# Shaping an antibody against an anticodon-binding domain

The target is an anticodon-binding domain-containing protein, or possibly just one domain of it. The site of interest spans helices, strands and loops, mixing hydrophobic side chains with acidic and basic ones.

Target sequence: MAAFLLAAYEEDEIGGEARTVLRLHPRLAPYKVAILPLSKKDSLIPIARDIFDRLGERYMVEYDDTQSIGKRYRRQDEIGTPLCITVDFDSLDDNAVTIRDRDSTQQVRVPLSDLENEVRARLGF

The binder is an antibody Fv that starts without a reliably modelled position on the target.

Starting sequence: VH: EVQLVQSGAEVKKPGASVKVSCKASGYKFKYAYIHWVRQAPGQGLEWIGGIFPSDGETKYRRKFQGRVTMTADTSTSTVYMELSSLRSEDTAVYYCTRIRFTLVPSELDYWGQGTLVTVSS VL: DVQVTQSPSSLSASVGDRVTITCRSSQSANSYPFPNRLSWYLHKPGKAPQLLIYGASNRKSGVPDRFSGSGSGTDFTLTISSLQPEDFATYYCLQTLEEPFTFGQGTKVEIK

Here is the predicted structure of the unmutated complex.
């Protein structure tokens, strides 16, 4: 285990600041997906909890609502979480969320109706 | 179409209060911040504060703490800004403006037409 | 609080001139995953302010190509490549990295 962690450990830059990332294969990551409500406001909780509960039937999922979204991304990168899903106030209008990839740092908007399929495709299982 | 329509001009005496309204349409009122910005004659733009209509959470610039109150009425999609203990330096045009809190770029994208408040003795 | 300082406070220019206005933030406006939290506005007397540039460099839809924004971190620039008669106005930068949101003091662009 220690040798795999050392091999996966990397340092790079995101948003002009240093980042530590653990590039684990998804099957080895302790959490596969992190659910990130953009703020703690009550209006986001039902959507975020529903996603957490539904994905949690299949994957190890974390719910992370503390500190700024950028700090949360860094925290998840450090423990090797492959995917972050952010629920924002646009989600209340378009019924969609943002998926962020750990390795590429790219973010895409995904309808809730497609979310489980998109997660499965990205994780590979 | 997003619109912010403000109440009309007001003339007040020092020590009075003023309450300016901002009626929103064309978007989900509860889920975007309304901020207030003013411009006194010959001065730049000054941020006063903002409110999130869904839960009534407010943030005020320190210099206005204790004199400003912002409220929202979700049944009429209207925000109110009340400024008390008026002074002559509060003479300004007051604007309401919208900002969304999302992962997409956040900016003051729609503005009300402005409300002139004149404070004179 | 984050302060933004705009330069110059005023300038005189002719139609067709290239105009450059700078904005310096007292703290880095980097805010990943959000864009740089700096925007530019045009303001004419009797009109509401008008958004030109958001995220330091993104032109709002409908804003002419002659307006461009650049910079990151603490130093930002608005450029008008060829000044037009309708561009004589006061320009403001705004930081939205943290509350209180703070405008620059403004740059008045006047006809020479």
């Amino acid at each position: 285990m220690a040798a795999f962690l050392l091999a996966a450990y990397e340092e790079d830059e995101i948003g002009g600041e240093a980042r530590t990332v653990l590039r684990l294969h998804p099957r080895l990551a302790p959490y596969k997906v992190a659910i990130l409500p953009l703020s703690k406001k009550d209006s986001l909780i039902p959507i975020a909890r529903d996603i957490f509960d539904r994905l949690g039937e299949r994957y190890m999922v974390e719910y992370d609502d503390t500190q700024s979204i950028g700090k949360r991304y860094r925290r998840q990168d450090e423990i090797g979480t492959p995917l972050c899903i952010t629920v924002d106030f646009d989600s209340l209008d378009d019924n969609a969320v943002t998926i962020r990839d750990r390795d590429s740092t790219q973010q895409v908007r995904v309808p809730l109706s497609d979310l489980e399929n998109e997660v499965r495709a990205r994780l590979g299982f | 179409e997003v619109q912010l329509v403000q109440s009309g001009a007001e003339v007040k005496k020092p020590g009075a209060s003023v309450k300016v309204s901002c009626k929103a349409s064309g978007y989900k009122f509860k889920y975007a911040y309304i901020h207030w910005v003013r411009q006194a004659p010959g001065q730049g733009l000054e941020w006063i504060g903002g409110i999130f209509p869904s839960d009534g959470e407010t943030k005020y610039r320190r210099k206005f703490q204790g004199r400003v109150t912002m409220t929202a009425d979700t049944s009429t999609s209207t925000v109110y800004m009340e400024l008390s203990s008026l002074r002559s330096e509060d003479t300004a045009v007051y604007y309401c403006t919208r900002i969304r809190f999302t992962l997409v770029p956040s900016e003051l994208d729609y503005w009300g037409q402005g409300t002139l408040v004149t404070v004179s003795s | 609080d984050v302060q933004v300082t705009q330069s110059p406070s005023s300038l005189s220019a002719s139609v067709g001139d290239r105009v450059t206005i700078t904005c310096r933030s007292s703290q880095s406006a980097n805010s990943y995953p959000f864009p740089n939290r700096l925007s530019w506005y045009l303001h004419k007397p009797g009109k509401a302010p008008q958004l030109l540039i958001y995220g330091a460099s993104n032109r709002k839809s409908g804003v002419p190509d002659r307006f461009s924004g650049s910079g990151s971190g603490t130093d930002f620039t608005l450029t008008i490549s060829s000044l037009q008669p309708e561009d004589f106005a006061t320009y403001y930068c705004l930081q939205t990295l943290e509350e209180p949101f703070t405008f620059g003091q403004g740059t008045k662009v006047e006809i020479k």

None of these binders has been made or tested, so all structures and binding effects are predictions. The prefixes H: and L: mark the binder's heavy and light chains, each numbered sequentially, and residues without a prefix belong to the target. Each variant is compared with the parent sequence, the best design up to that point.

## Threonine in place of H:Leu103

What happens when a leucine in CDR-H3 becomes smaller and more polar?

Prediction: The variant comes out behind, and leucine stays. Neither version can be placed on the target with confidence, so contacts cannot explain the difference.

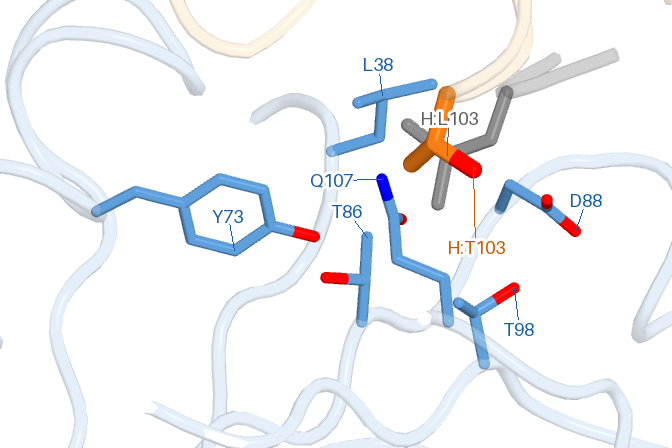
Threonine (orange) in place of H:Leu103 (gray), with target residues in blue, including Thr86, Asp88 and Thr98. These views use one predicted model apiece and draw its polar contacts as dashes; only those that persist from model to model count as bonds in the text.

## Valine in place of L:Pro33

Does it matter whether this CDR-L1 position holds proline or valine?

Prediction: Valine is expected to help, and it enters the parent sequence. With proline there is no dependable pose, whereas valine rests against the helical residues Ile69 and Tyr73. Its branched hydrocarbon plausibly suits that nonpolar patch, and removing the proline ring may also free the loop's backbone.

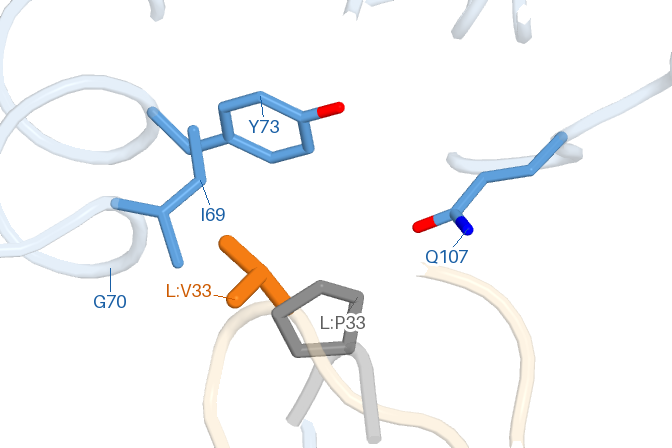
Valine in place of L:Pro33, shown with Ile69, Gly70, Tyr73 and Gln107.

## Phenylalanine in place of H:Tyr31, threonine in place of H:Arg100

What if CDR-H1 sheds a hydroxyl while CDR-H3 sheds a positive charge?

Prediction: The pair comes out far behind and is set aside. In the parent sequence, H:Tyr31 lies against Ser43, Phe89 and Leu92, and H:Arg100 forms a salt bridge with Asp90. The variant has no reliable placement. Losing the charge pair is a plausible cause, but neither mutation is tested alone.

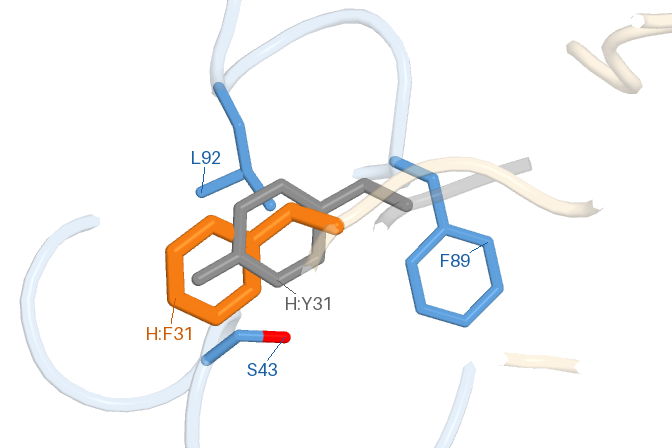
Phenylalanine in place of H:Tyr31, shown with Ser43, Phe89 and Leu92.

## Tryptophan in place of L:Val33

How does a much larger hydrophobic side chain fare here in CDR-L1?

Prediction: It is expected to destabilize the complex greatly, so valine remains. Valine's packing on Ile69 and Tyr73 gives way to an uncertain pose, suggesting that the indole is too bulky for the space beside this helix.

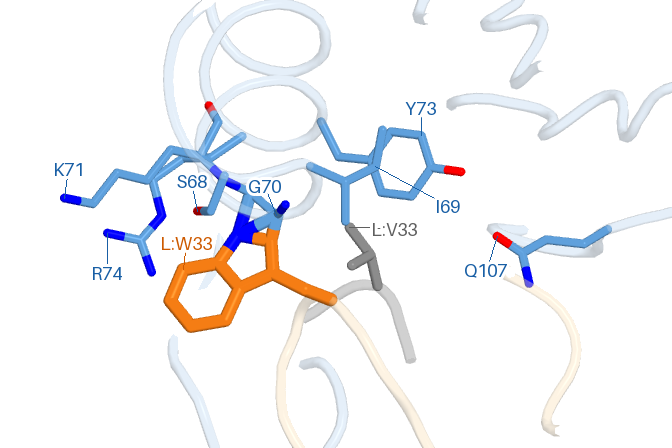
Tryptophan in place of L:Val33, shown with Ile69, Gly70, Tyr73 and Arg74.

## Glutamine in place of L:Tyr32

What follows when a flexible amide replaces the neighbouring aromatic ring in CDR-L1?

Prediction: Glutamine falls far behind, and tyrosine is kept. The tyrosine contacts Ile14, Arg19, Tyr73, Arg74 and Asp77, hydrogen bonding to the last. With glutamine, the model finds no convincing arrangement. An amide can form hydrogen bonds too, but probably cannot replace the ring's broad packing surface.

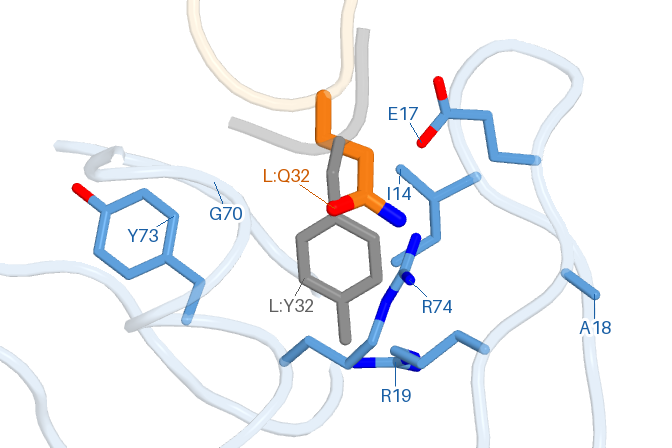
Glutamine in place of L:Tyr32, shown with Ile14, Arg19, Tyr73 and Arg74.

## Tryptophan in place of H:Tyr31

What does a larger aromatic ring do in CDR-H1?

Prediction: The variant comes out about level, and the parent sequence stands. Tryptophan keeps tyrosine's contacts with Phe89 and Leu92 but not with Ser43. Either ring seems able to cover these hydrophobic residues.

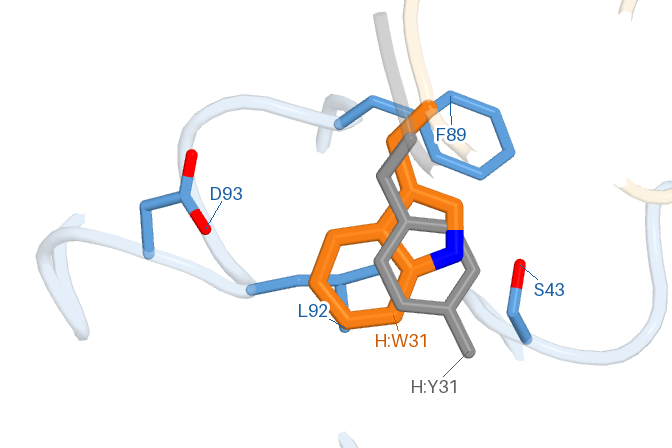
Tryptophan in place of H:Tyr31, shown with Ser43, Phe89 and Leu92.

## Leucine in place of H:Val104, serine in place of H:Pro105

Suppose one CDR-H3 side chain grows longer while the adjacent proline becomes serine: what then?

Prediction: Together the mutations are expected to stabilize the complex, and both are carried forward. Neither old residue touches the target consistently. Leucine now reaches the strand residues Thr98 and Gln107, while serine makes no lasting contact.

Elsewhere, backbone hydrogen bonds appear from L:Tyr32 to Glu17 and from L:Val33 to Gln107, and H:Lys28 stops packing against Asp93. Longer reach, a more flexible loop or both could account for the gain.

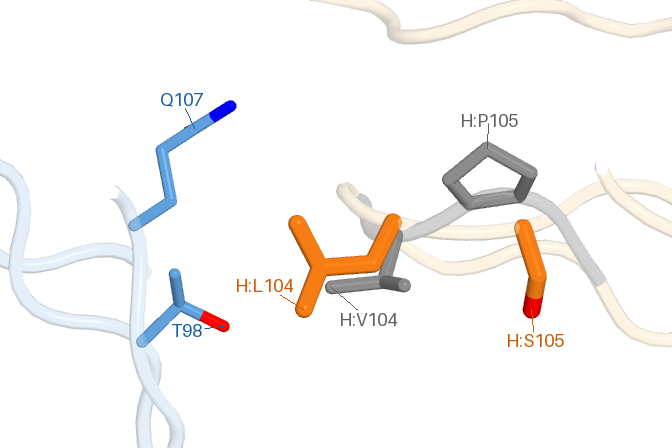
Leucine in place of H:Val104 and serine in place of H:Pro105, shown with Thr98 and Gln107.

## Leucine in place of L:Val33

What difference does one extra carbon make in CDR-L1?

Prediction: It is expected to hurt, and valine stays. Both residues touch Ile69, Gly70 and Tyr73 and make the backbone hydrogen bond to Gln107. However, H:Leu103 loses its backbone hydrogen bond to Asp88, and L:Tyr32 its packing against Asp77. The added bulk may nudge other parts of the interface out of position.

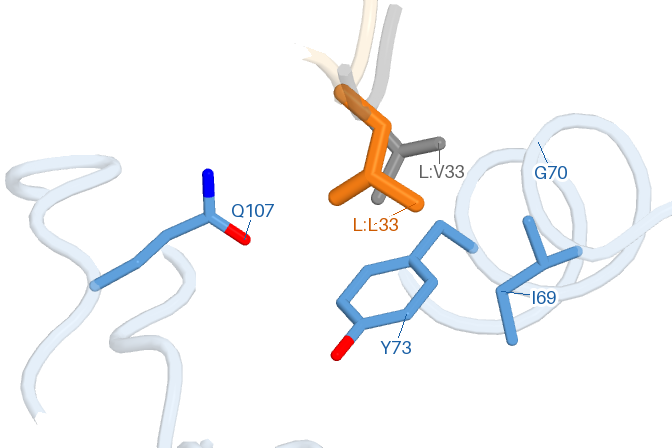
Leucine in place of L:Val33, shown with Ile69, Gly70, Tyr73 and Gln107.

## Phenylalanine in place of H:Asp55

How does CDR-H2 respond to trading a negative charge for a nonpolar ring?

Prediction: The variant trails by a wide margin and is dropped. Aspartate forms a salt bridge with Lys41 on a target loop, while the phenylalanine version has no trustworthy pose. That charge pair probably helps anchor the heavy chain.

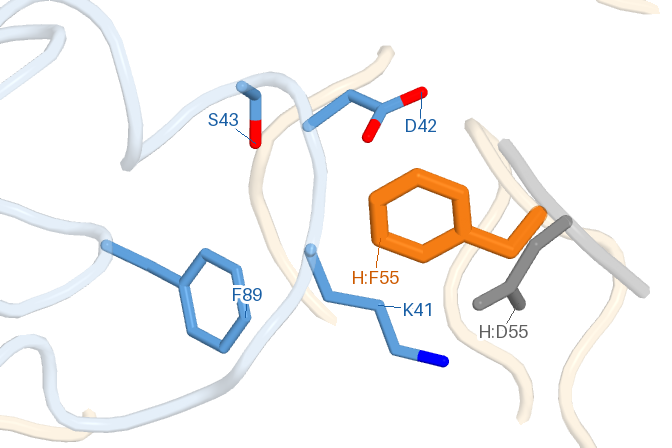
Phenylalanine in place of H:Asp55, shown with Lys41, Asp42, Ser43 and Phe89.

## Histidine in place of H:Thr102

What comes of exchanging this CDR-H3 threonine for a larger polar residue?

Prediction: Histidine is expected to destabilize the complex and is not adopted. Both side chains sit against Asp88 and Asp90, so the contacts alone do not explain the result. Crowding by the ring is one possibility.

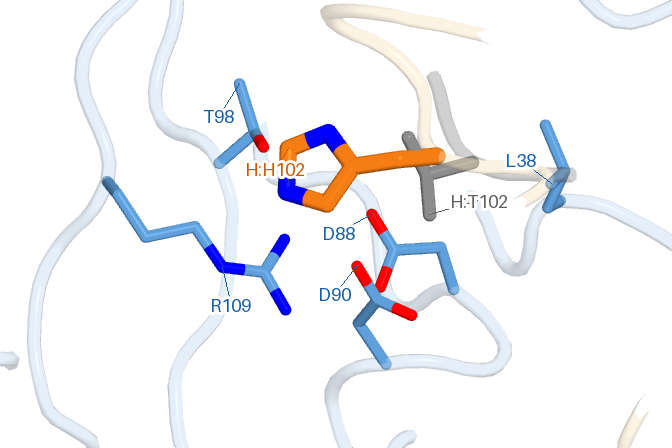
Histidine in place of H:Thr102, shown with Leu38, Asp88 and Asp90.

## Tyrosine in place of H:Asp55, leucine in place of L:Tyr32

What if CDR-H2 receives a tyrosine while CDR-L1 exchanges one for leucine?

Prediction: The combination is expected to hurt badly, and neither mutation is kept. In the parent sequence, H:Asp55 pairs with Lys41, while L:Tyr32 packs broadly and hydrogen bonds to Glu17 and Asp77. The variant cannot be positioned reliably. Other single mutations at both positions also fall far behind, so either change could be responsible.

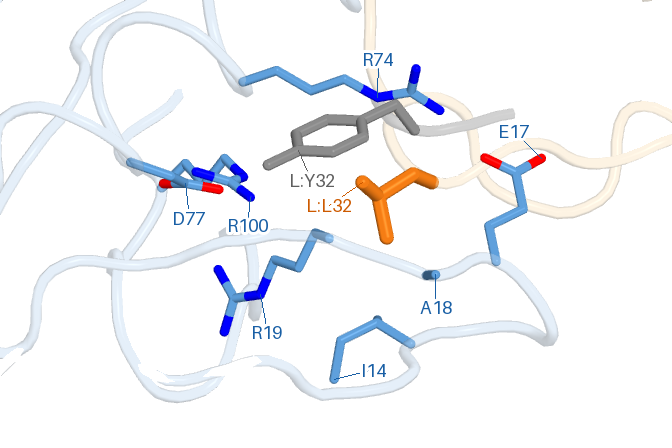
Leucine in place of L:Tyr32, shown with Ile14, Glu17, Arg19, Arg74 and Asp77.

## Valine in place of H:Leu103

Does shortening this CDR-H3 side chain matter if it stays nonpolar?

Prediction: The two designs come out roughly even, so leucine is retained. Valine preserves the packing against Thr86 and Thr98 and the backbone hydrogen bond to Asp88. Nearby, H:Arg100 and H:Phe101 add contacts with Asp90, and H:Thr102 with Arg109, while L:Val33 loses Gly70. Given threonine's result, nonpolar character may matter more than length, although that comparison used a different parent sequence with an uncertain pose.

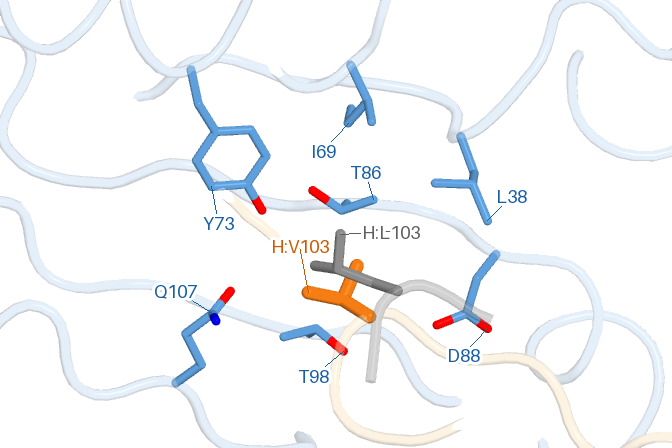
Valine in place of H:Leu103, shown with Thr86, Asp88 and Thr98.

## Glycine in place of H:Thr102

What happens if this CDR-H3 position has no side chain at all?

Prediction: The variant comes out far ahead and becomes the parent sequence. Threonine presses against Asp88 and Asp90, whereas glycine only grazes them and Leu38. Meanwhile, H:Leu104 gains contact with Arg109, and H:Ser105 forms a hydrogen bond with Asp90. Glycine's small size and backbone freedom may let the loop settle more favorably, which also fits the setback with histidine.

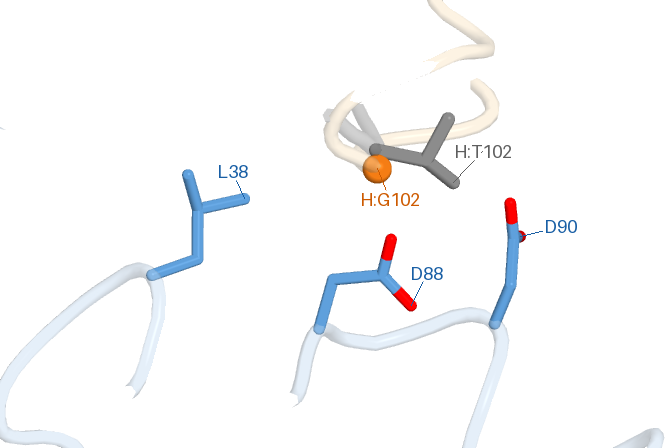
Glycine in place of H:Thr102, shown with Leu38, Asp88 and Asp90.

## Tryptophan in place of H:Asp55

How does the largest aromatic side chain compare with aspartate in CDR-H2?

Prediction: Tryptophan is expected to destabilize the complex severely, so aspartate stays. The indole lies against Lys41 and Phe89, but the salt bridge is gone. Lys41 also loses its bridge to H:Glu57 and its packing with H:Phe52, and H:Leu104 leaves Arg109. New packing of H:Tyr31 on Phe89, H:Arg100 on Asp90 and H:Leu103 on Ile69 apparently cannot compensate.

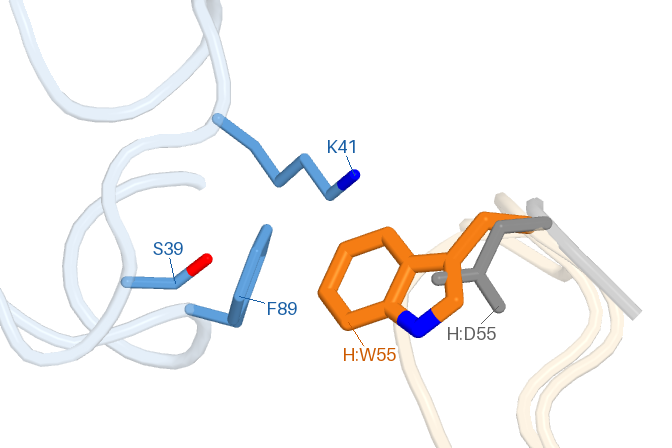
Tryptophan in place of H:Asp55, with the old binder overlaid on the new pose beside Ser39, Lys41 and Phe89.

## What this target wants from a binder

The best design carries valine in place of L:Pro33, glycine in place of H:Thr102, leucine in place of H:Val104 and serine in place of H:Pro105. It comes out far ahead of the start in the prediction, with a confidently modelled interface.

Final sequence: VH: EVQLVQSGAEVKKPGASVKVSCKASGYKFKYAYIHWVRQAPGQGLEWIGGIFPSDGETKYRRKFQGRVTMTADTSTSTVYMELSSLRSEDTAVYYCTRIRFGLLSSELDYWGQGTLVTVSS VL: DVQVTQSPSSLSASVGDRVTITCRSSQSANSYVFPNRLSWYLHKPGKAPQLLIYGASNRKSGVPDRFSGSGSGTDFTLTISSLQPEDFATYYCLQTLEEPFTFGQGTKVEIK

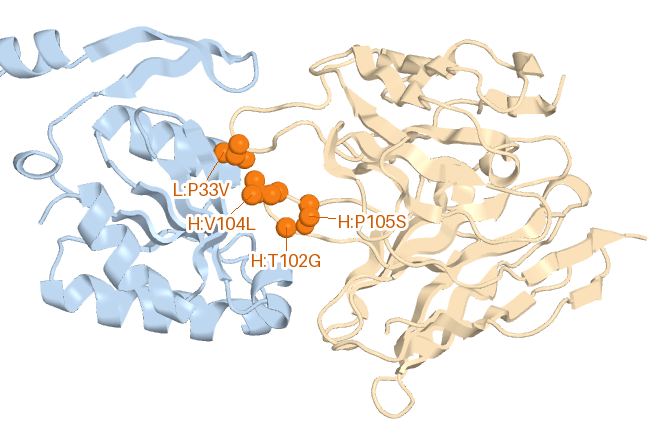
The whole final complex, with the target pale blue, the binder pale orange and side chains that differ from the start as orange spheres.

In CDR-L1, the predictions favor L:Tyr32, with its broad ring and hydrogen bond to Asp77, beside a compact hydrophobic residue, L:Val33, against Gly70 and Tyr73. In the heavy chain, they favor an acidic H:Asp55, which joins H:Glu57 at Lys41, and accept tyrosine or tryptophan at H:31. H:Arg100 pairs with Asp90 and Asp93, though its own contribution is not isolated.

Further along CDR-H3, they favor glycine at H:102 and leucine or valine at H:103, facing Thr86 and Thr98. H:Leu104 and H:Ser105 are favored as a pair, one packing on the strands and the other hydrogen bonding to Asp90.

The changes predicted to hurt, and so to avoid, include aromatic rings at H:55, histidine at H:102, glutamine at L:32, and proline, leucine or tryptophan at L:33.